# A Minibinder on Bacterial Ribosomal Protein uS5, Edit by Edit

## The starting pose

The target was uS5, a protein of the small subunit of the bacterial ribosome, possibly shown here as a single domain. The binder was a 71-residue helical minibinder. Every structure and every outcome below was computed by a prediction model, and none has been tested at the bench.

Target sequence: MVDADYIEDRFIEEIEAEENLPFFEKVLYINRVTKVVKGGKKLGFSALVVVGDRNGKVGIGMSKAAEVPQAMTKAIEYAKKHLEEVPISGSTVLYPLTARFCASRIIIKPASSGTGIIAGGPVRAVLAAAGIKDAVCKSSGSNNCINVVKATMAALGKMRAISERHKIRKELQKESLDA

Starting binder sequence: DEMREIANELFMELIKAQDDPEKYFETGEKIMQFFLERGQEEYIKSTLQMMLRYDRKKGREVFKEFLRRNQ

This is the structural model for those sequences.
Amino acid sequence: MVDADYIEDRFIEEIEAEENLPFFEKVLYINRVTKVVKGGKKLGFSALVVVGDRNGKVGIGMSKAAEVPQAMTKAIEYAKKHLEEVPISGSTVLYPLTARFCASRIIIKPASSGTGIIAGGPVRAVLAAAGIKDAVCKSSGSNNCINVVKATMAALGKMRAISERHKIRKELQKESLDA
Amino acid sequence: DEMREIANELFMELIKAQDDPEKYFETGEKIMQFFLERGQEEYIKSTLQMMLRYDRKKGREVFKEFLRRNQ
């Protein structure tokens, strides 16, 4: 008979030694894939994930592995190493945004508090991970999940560039007046 | 190989439940019970790891109760 307290402590300590940061993590899909190797084909899994801190940092990752948990973990690690910062004011995006990736196009519009995220599942997950709570989105062209998510990341990237330019202009104008 | 295939299908089912916390932990507990009955300790660890990443506090609570009932 195995001591339940001993097993709990051992398993938890082992897992917690690997755990570092509390991130929002969501698996967008898991697909079976075939990897061609010498001597034949091997089955595996491809995982697409989104991670974020719900406070302006969001990343996506895609990885393959022989088993589902491994593919998921590898994709999460990749996403955490490739976080992008998105300026958020309040609960919505600052400007109407459009972007495309390959044949996928996304439009993201600001929305009033309480609207929620009106978007397809993958787009909604990316915006939620970034900390956006209210937005209205429309996608067109290809509905390929990877391309839609990449288009969404590109749209959010444009908001950062616009925000940085606005900050610079305001500081230059202020310094000119003070001088 | 057959257990690995079953395990991967069960993990995919667990991920499908990720939008409903109550269903997620119910599924995780059933998966752990399935592996316990078959002596598959490593897959119990994998299931626990997924639950702790999902919600650390609730994951610990569910695992403690699972162990208590299977003493």

In the starting model, binder helix 1 lay across the target's strands and the start of a target helix. Its Phe11 touched target Val68 and Pro69, Met12 touched target Ile30 and Phe45, and Ile15 reached target Val27, Ile30 and Met72. Binder helix 3 covered target Phe11 and met Pro69 and Met72 through Met50. Charged pairs ringed these greasy contacts: binder Arg4 with target Glu67, binder Glu5 with target Arg32, and binder Glu41 with target Arg10. Binder helix 4 added Arg56 and Arg60, both paired with target Glu16.

Each variant was built on the current lead, which was replaced only when a variant was predicted to be better.

## Helix 3 beside Pro69

The first edit was S46F, on binder helix 3. Next to the current lead, the S46F variant was predicted to bind the target about equally well, so the lead stayed. Ser46 had made only marginal contact with target Pro69, whereas Phe46 lay against both Pro69 and Met72. Binder Ile15, however, lost its contact with target Ile30, which may have offset the added aromatic surface.

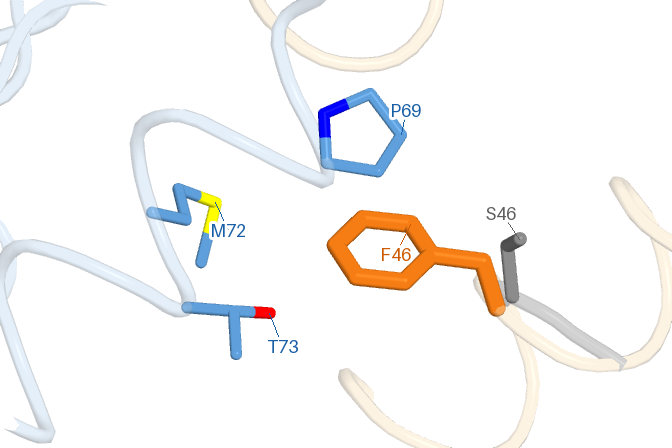
The S46F edit beside target Pro69, Met72 and Thr73, with the old side chain in gray, the new one in orange and the target's residues in blue. Here and below, any dashes link polar atoms that lie close in one sampled model; the discussion ignores those that don't recur across predictions.

## Helix 1 against Val68 and the strands

The next edit, F11E, fell in the middle of binder helix 1. When compared with the current lead, it was predicted to give far looser binding, and it was not kept. Phe11 had rested on target Val68 and Pro69; Glu11 had no reliably placed position in the model. A likely reason is that a charged side chain is poorly suited to a greasy patch.

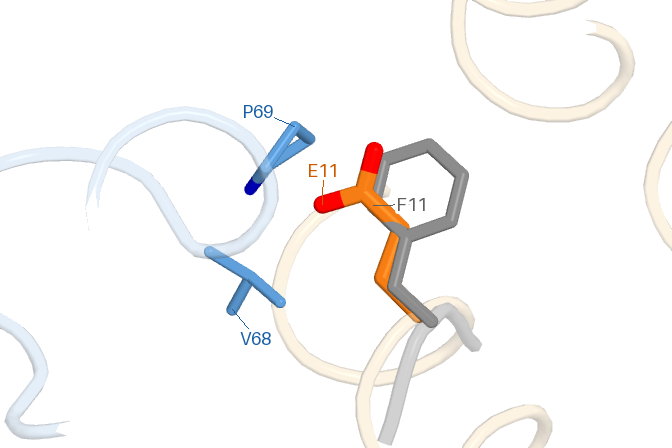
The F11E edit, drawn with target Val68 and Pro69.

One turn earlier on the same helix came N8E. Modeling suggested that, upon this edit, the binder lost affinity for the target, and the lead was unchanged. Asn8 had touched target Phe45, Glu67 and Val68, and its side chain had hydrogen-bonded to the backbone of Val68. Glu8 kept all of that but brought a negative charge close to target Glu67, so repulsion between like charges probably accounted for the loss.

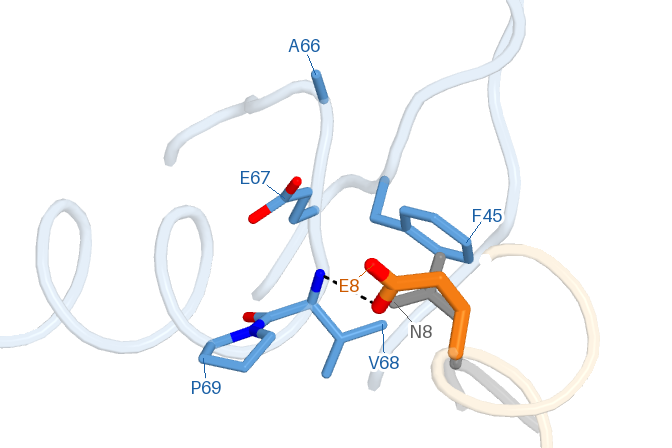
The N8E edit, drawn with target Phe45, Ala66, Glu67, Val68 and Pro69.

The same position was then changed to leucine, N8L. With this edit installed, the binder was predicted to prove far inferior, and the lead again stood. Leu8 could not be placed with confidence. Leucine's side chain cannot form the hydrogen bond that Asn8 made to the Val68 backbone, which may explain much of the drop.

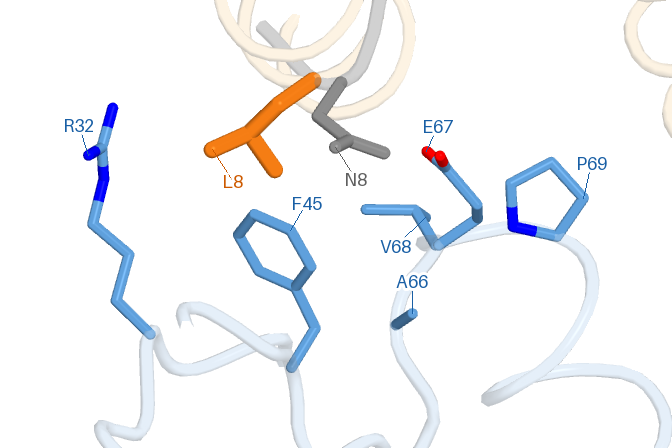
The N8L edit, drawn with target Arg32, Phe45, Ala66, Glu67, Val68 and Pro69.

M12F followed, still on binder helix 1. Calculations indicated that it disfavored complex formation with the target, and it was set aside. Met12 had touched target Ile30 and Phe45; Phe12 kept both and added Arg32. Meanwhile, binder Glu5 lost its salt bridge with that same Arg32. The bulkier ring may have disturbed this charged pair.

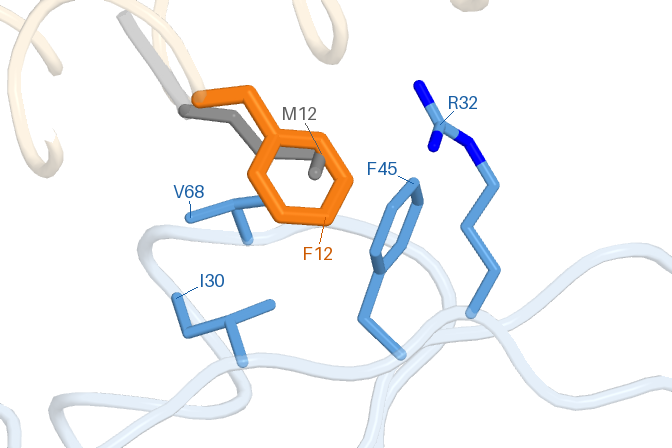
The M12F edit, drawn with target Ile30, Arg32, Phe45 and Val68.

At position 11 once more, the edit was F11V. Next to the current lead, this variant was predicted to bind the target worse, so Phe11 remained. Val11 still touched target Val68 but no longer reached Pro69. The side chain was still hydrophobic, which suggests that size mattered here as well as greasiness.

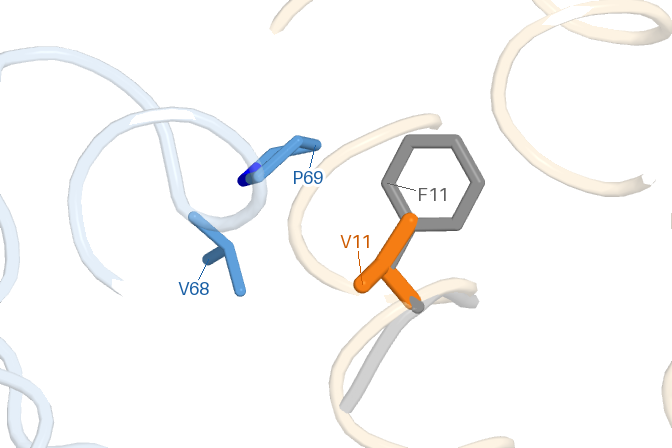
The F11V edit, drawn with target Val68 and Pro69.

## Helix 3 over Ile76 and Glu25

The next edit, Y54K, sat toward the end of binder helix 3. When compared with the current lead, it was predicted to produce tighter binding, and it became the new lead. Neither Tyr54 nor Lys54 held a steady contact with the target. Elsewhere, binder Leu52 gained target Ile12 while binder Gln18 lost its packing on target Lys26. These small shifts did not explain the gain.

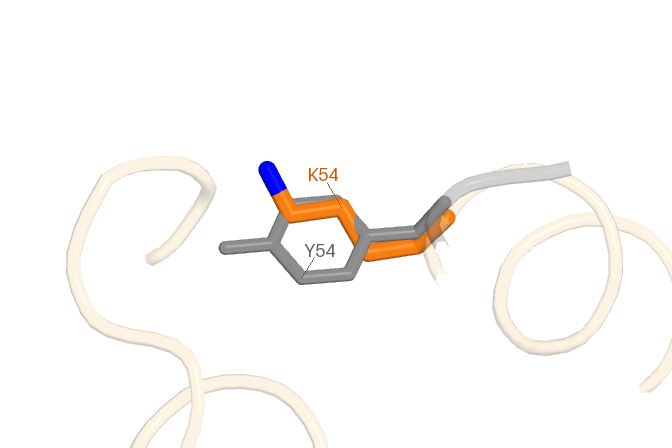
The Y54K edit, with no target residue close enough to be drawn.

Two edits on the same helix then came together, M50F and R53Y. Modeling suggested that, upon this pair, the binder gained affinity for the target, and both were carried forward. Phe50 kept Met50's contacts with target Pro69 and Met72 and added Ile76. Arg53 had formed salt bridges with target Glu19 and Glu25 but sat near the like-charged Lys80; Tyr53 gave those up and rested on target Leu21 and Ile76. Binder Lys54 now paired with target Glu25. More aromatic surface over Ile76 may have helped, though the two edits could not be told apart.

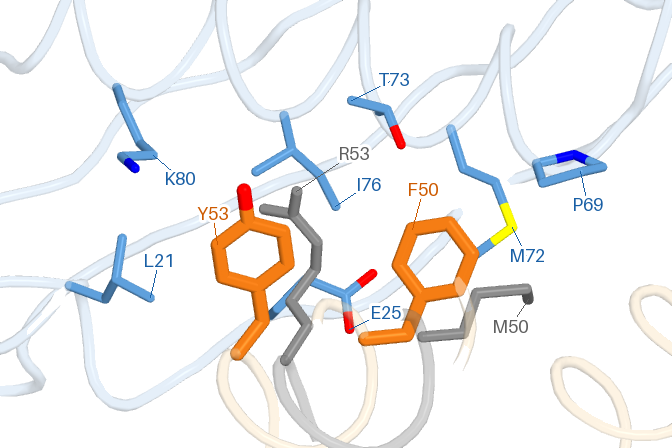
The M50F and R53Y edits, drawn with target Leu21, Glu25, Pro69, Met72, Thr73, Ile76 and Lys80.

## Helix 1 over Val27 and Ile30

Back on binder helix 1, the edit was I15V. With it installed, the binder was predicted to prove superior, and Val15 joined the lead. Ile15 had touched target Val27, Ile30 and Met72, and the smaller Val15 touched the same three. The only recorded change elsewhere was a loss, binder Tyr53 leaving target Leu21, so the contacts left the improvement unexplained.

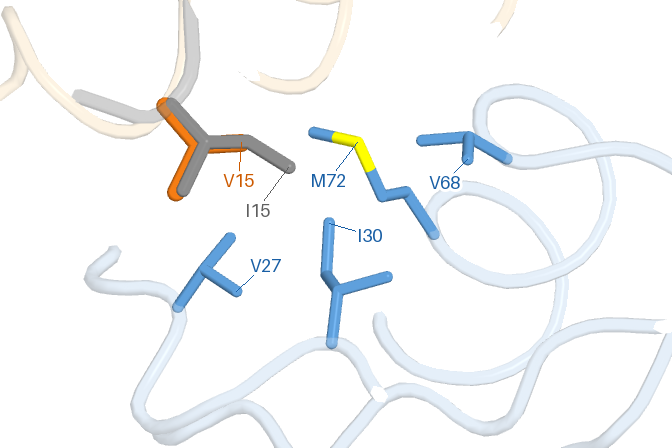
The I15V edit, drawn with target Val27, Ile30, Val68 and Met72.

## Helix 3 between Arg10 and Glu18

Y53W exchanged one aromatic residue for another. Calculations indicated that it was roughly neutral toward complex formation with the target, so Tyr53 stayed. In the lead, Tyr53 had hydrogen-bonded to target Glu18 and touched Phe23 and Ile76. Trp53 kept Ile76, lost the other two, and picked up target Thr73 and Glu77. The new contacts may simply have balanced those given up.

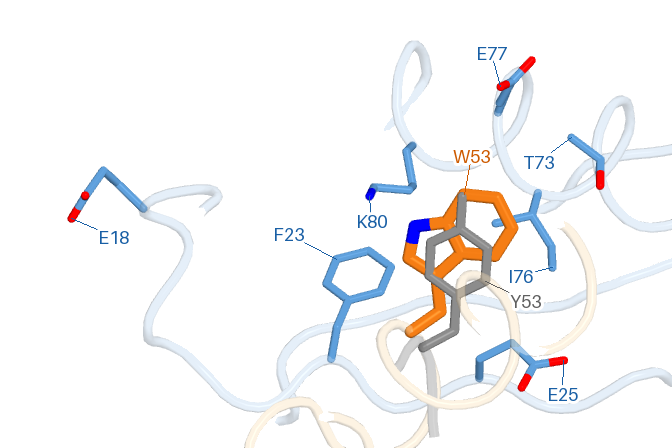
The Y53W edit, drawn with target Glu18, Phe23, Glu25, Thr73, Ile76, Glu77 and Lys80.

E42G and S46D were then made together. Next to the current lead, the double variant was predicted to bind the target about equally well, and neither edit was adopted. Gly42 lost the salt bridge that Glu42 had made with target Arg10, while Asp46 settled against target Pro69, where Ser46 had barely reached. Binder Tyr53 also gained a hydrogen bond to target Glu77. Losses and gains may have canceled, but the pair did not show what either edit did alone.

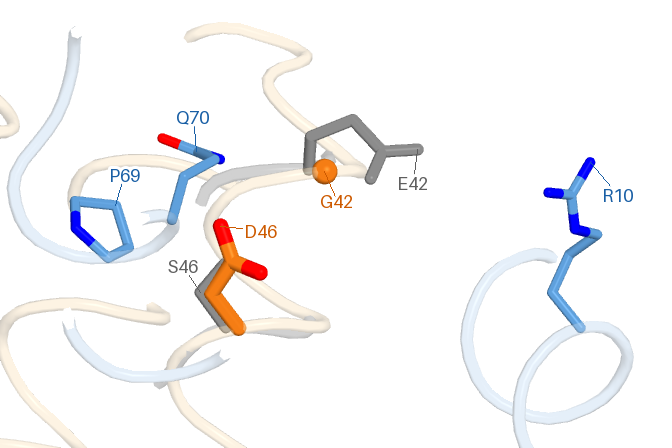
The E42G and S46D edits, drawn with target Arg10, Pro69 and Gln70.

## Around the target's Phe11 and Glu14

The next pair joined two helices: F11R on binder helix 1 and K45Y on helix 3. Together, when compared with the current lead, they were predicted to produce far looser binding, and the lead held. Arg11 still touched target Val68 and Pro69, and Met72 besides. Tyr45 kept target Phe11 but lost Lys45's salt bridge with target Glu14. Binder Lys54 also lost its salt bridge with target Glu25. Fewer charged pairs may have contributed, but the blame could not be divided between the edits.

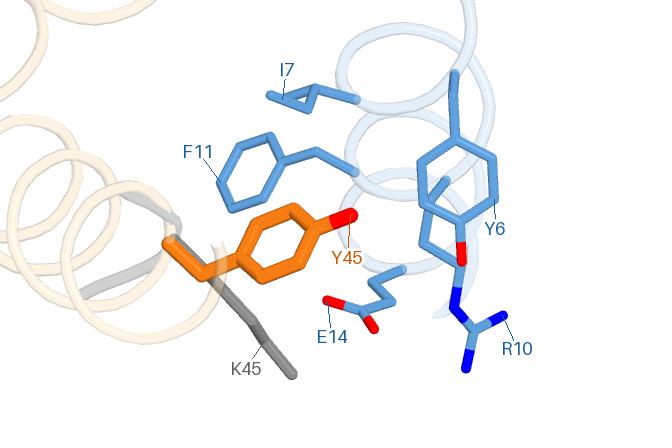
The K45Y edit, drawn with target Tyr6, Ile7, Arg10, Phe11 and Glu14.

D19N, in the loop after helix 1, was paired with L67F on binder helix 4. Modeling suggested that, upon these edits, the binder lost affinity for the target, and the lead was kept. Asn19 exchanged Asp19's salt bridge with target Lys26 for a hydrogen bond, and Phe67 kept target Glu8 but lost Ala4. Losing a charge opposite Lys26 may have weakened the complex, although L67F could equally have played a part.

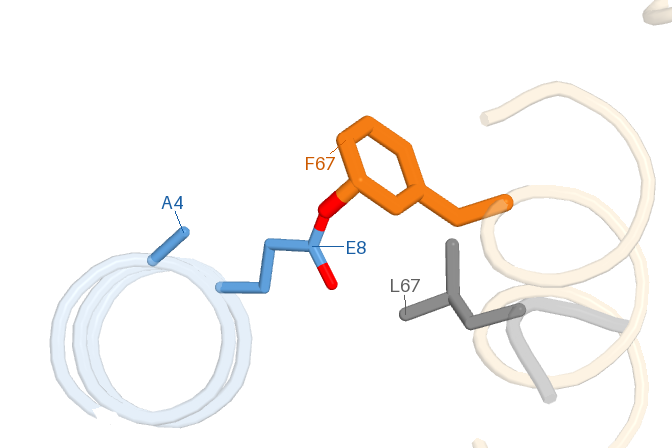
The L67F edit, drawn with target Ala4 and Glu8.

R4N and F11K, both on binder helix 1, were next. With the two installed, the binder was predicted to prove far inferior, and neither was retained. Arg4 had touched target Glu67 and formed a salt bridge with it, while Phe11 had covered Val68 and Pro69. Neither replacement had a dependable placement. The pair removed a charge match and a greasy contact at once, so their shares could not be separated.

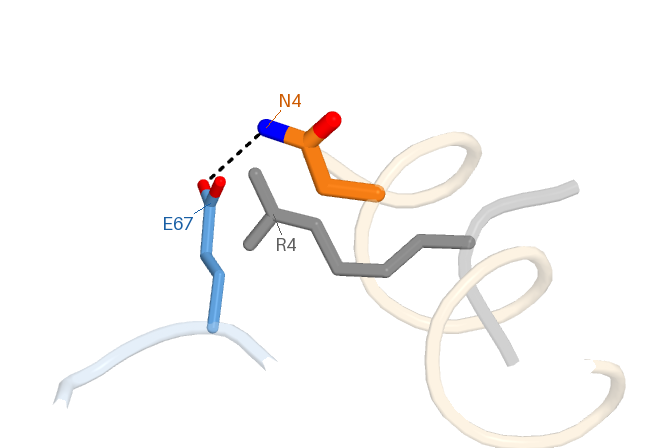
The R4N edit, drawn with target Glu67.

M12L then returned to a position already seen with phenylalanine. Calculations indicated that it was about neutral toward complex formation with the target, and Met12 stayed in the lead. Both Met12 and Leu12 touched target Ile30 and Val68, though binder Gln18 lost its packing on target Lys26. Similar size and greasiness probably made the two interchangeable.

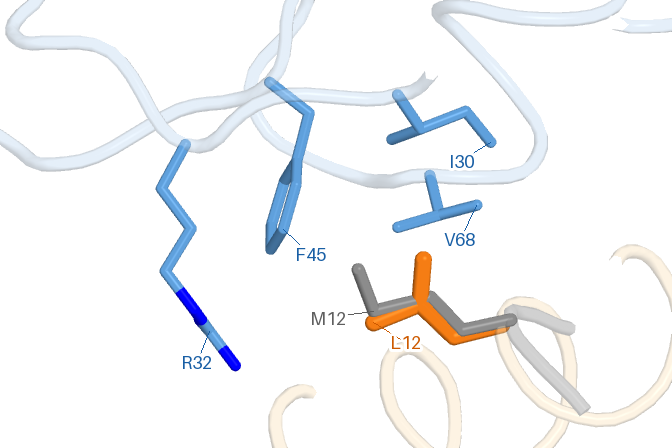
The M12L edit, drawn with target Ile30, Arg32, Phe45 and Val68.

## The final complex

The overall best was therefore the lead carrying Y54K, M50F, R53Y and I15V. It was predicted to bind far better than the starting design.

Final binder sequence: DEMREIANELFMELVKAQDDPEKYFETGEKIMQFFLERGQEEYIKSTLQFMLYKDRKKGREVFKEFLRRNQ

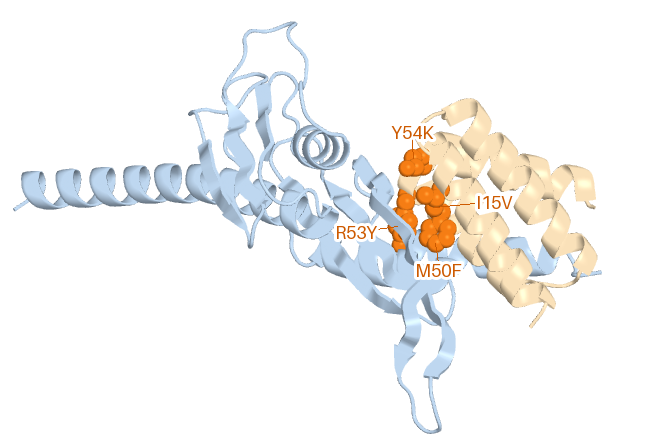
The whole final complex, with the target in pale blue, the binder in pale orange and the side chains that differ from the start as orange spheres.

## What this target wants from a binder

The predictions favored a greasy center with matched charges around it. Binder position 11 called for a large hydrophobic side chain over target Val68 and Pro69: valine and glutamate each did worse alone, and arginine and lysine did worse in pairs. Position 8 favored asparagine, which hydrogen-bonded to the Val68 backbone; an acid near Glu67 or a plain leucine was best avoided. Position 12 accepted methionine or leucine but not the bulkier phenylalanine, and position 15 favored valine over isoleucine for reasons the contacts did not reveal.

On helix 3, aromatic residues at 50 and 53 suited the surface around Met72 and Ile76, though they were only credited together; tryptophan did about as well as tyrosine at 53. Lysine at 54 was favored, and in the final model it paired with target Glu25. Position 46 appeared tolerant.

Around the rim, the final model placed binder acids opposite target Arg10, Arg32 and Lys26, and binder bases opposite Glu14, Glu25 and Glu67. Keeping those pairs looked prudent, but the evidence was less certain: edits at 4, 19 and 45 were tried only alongside others, and losing Glu42's pairing with Arg10 in a double variant carried no clear penalty.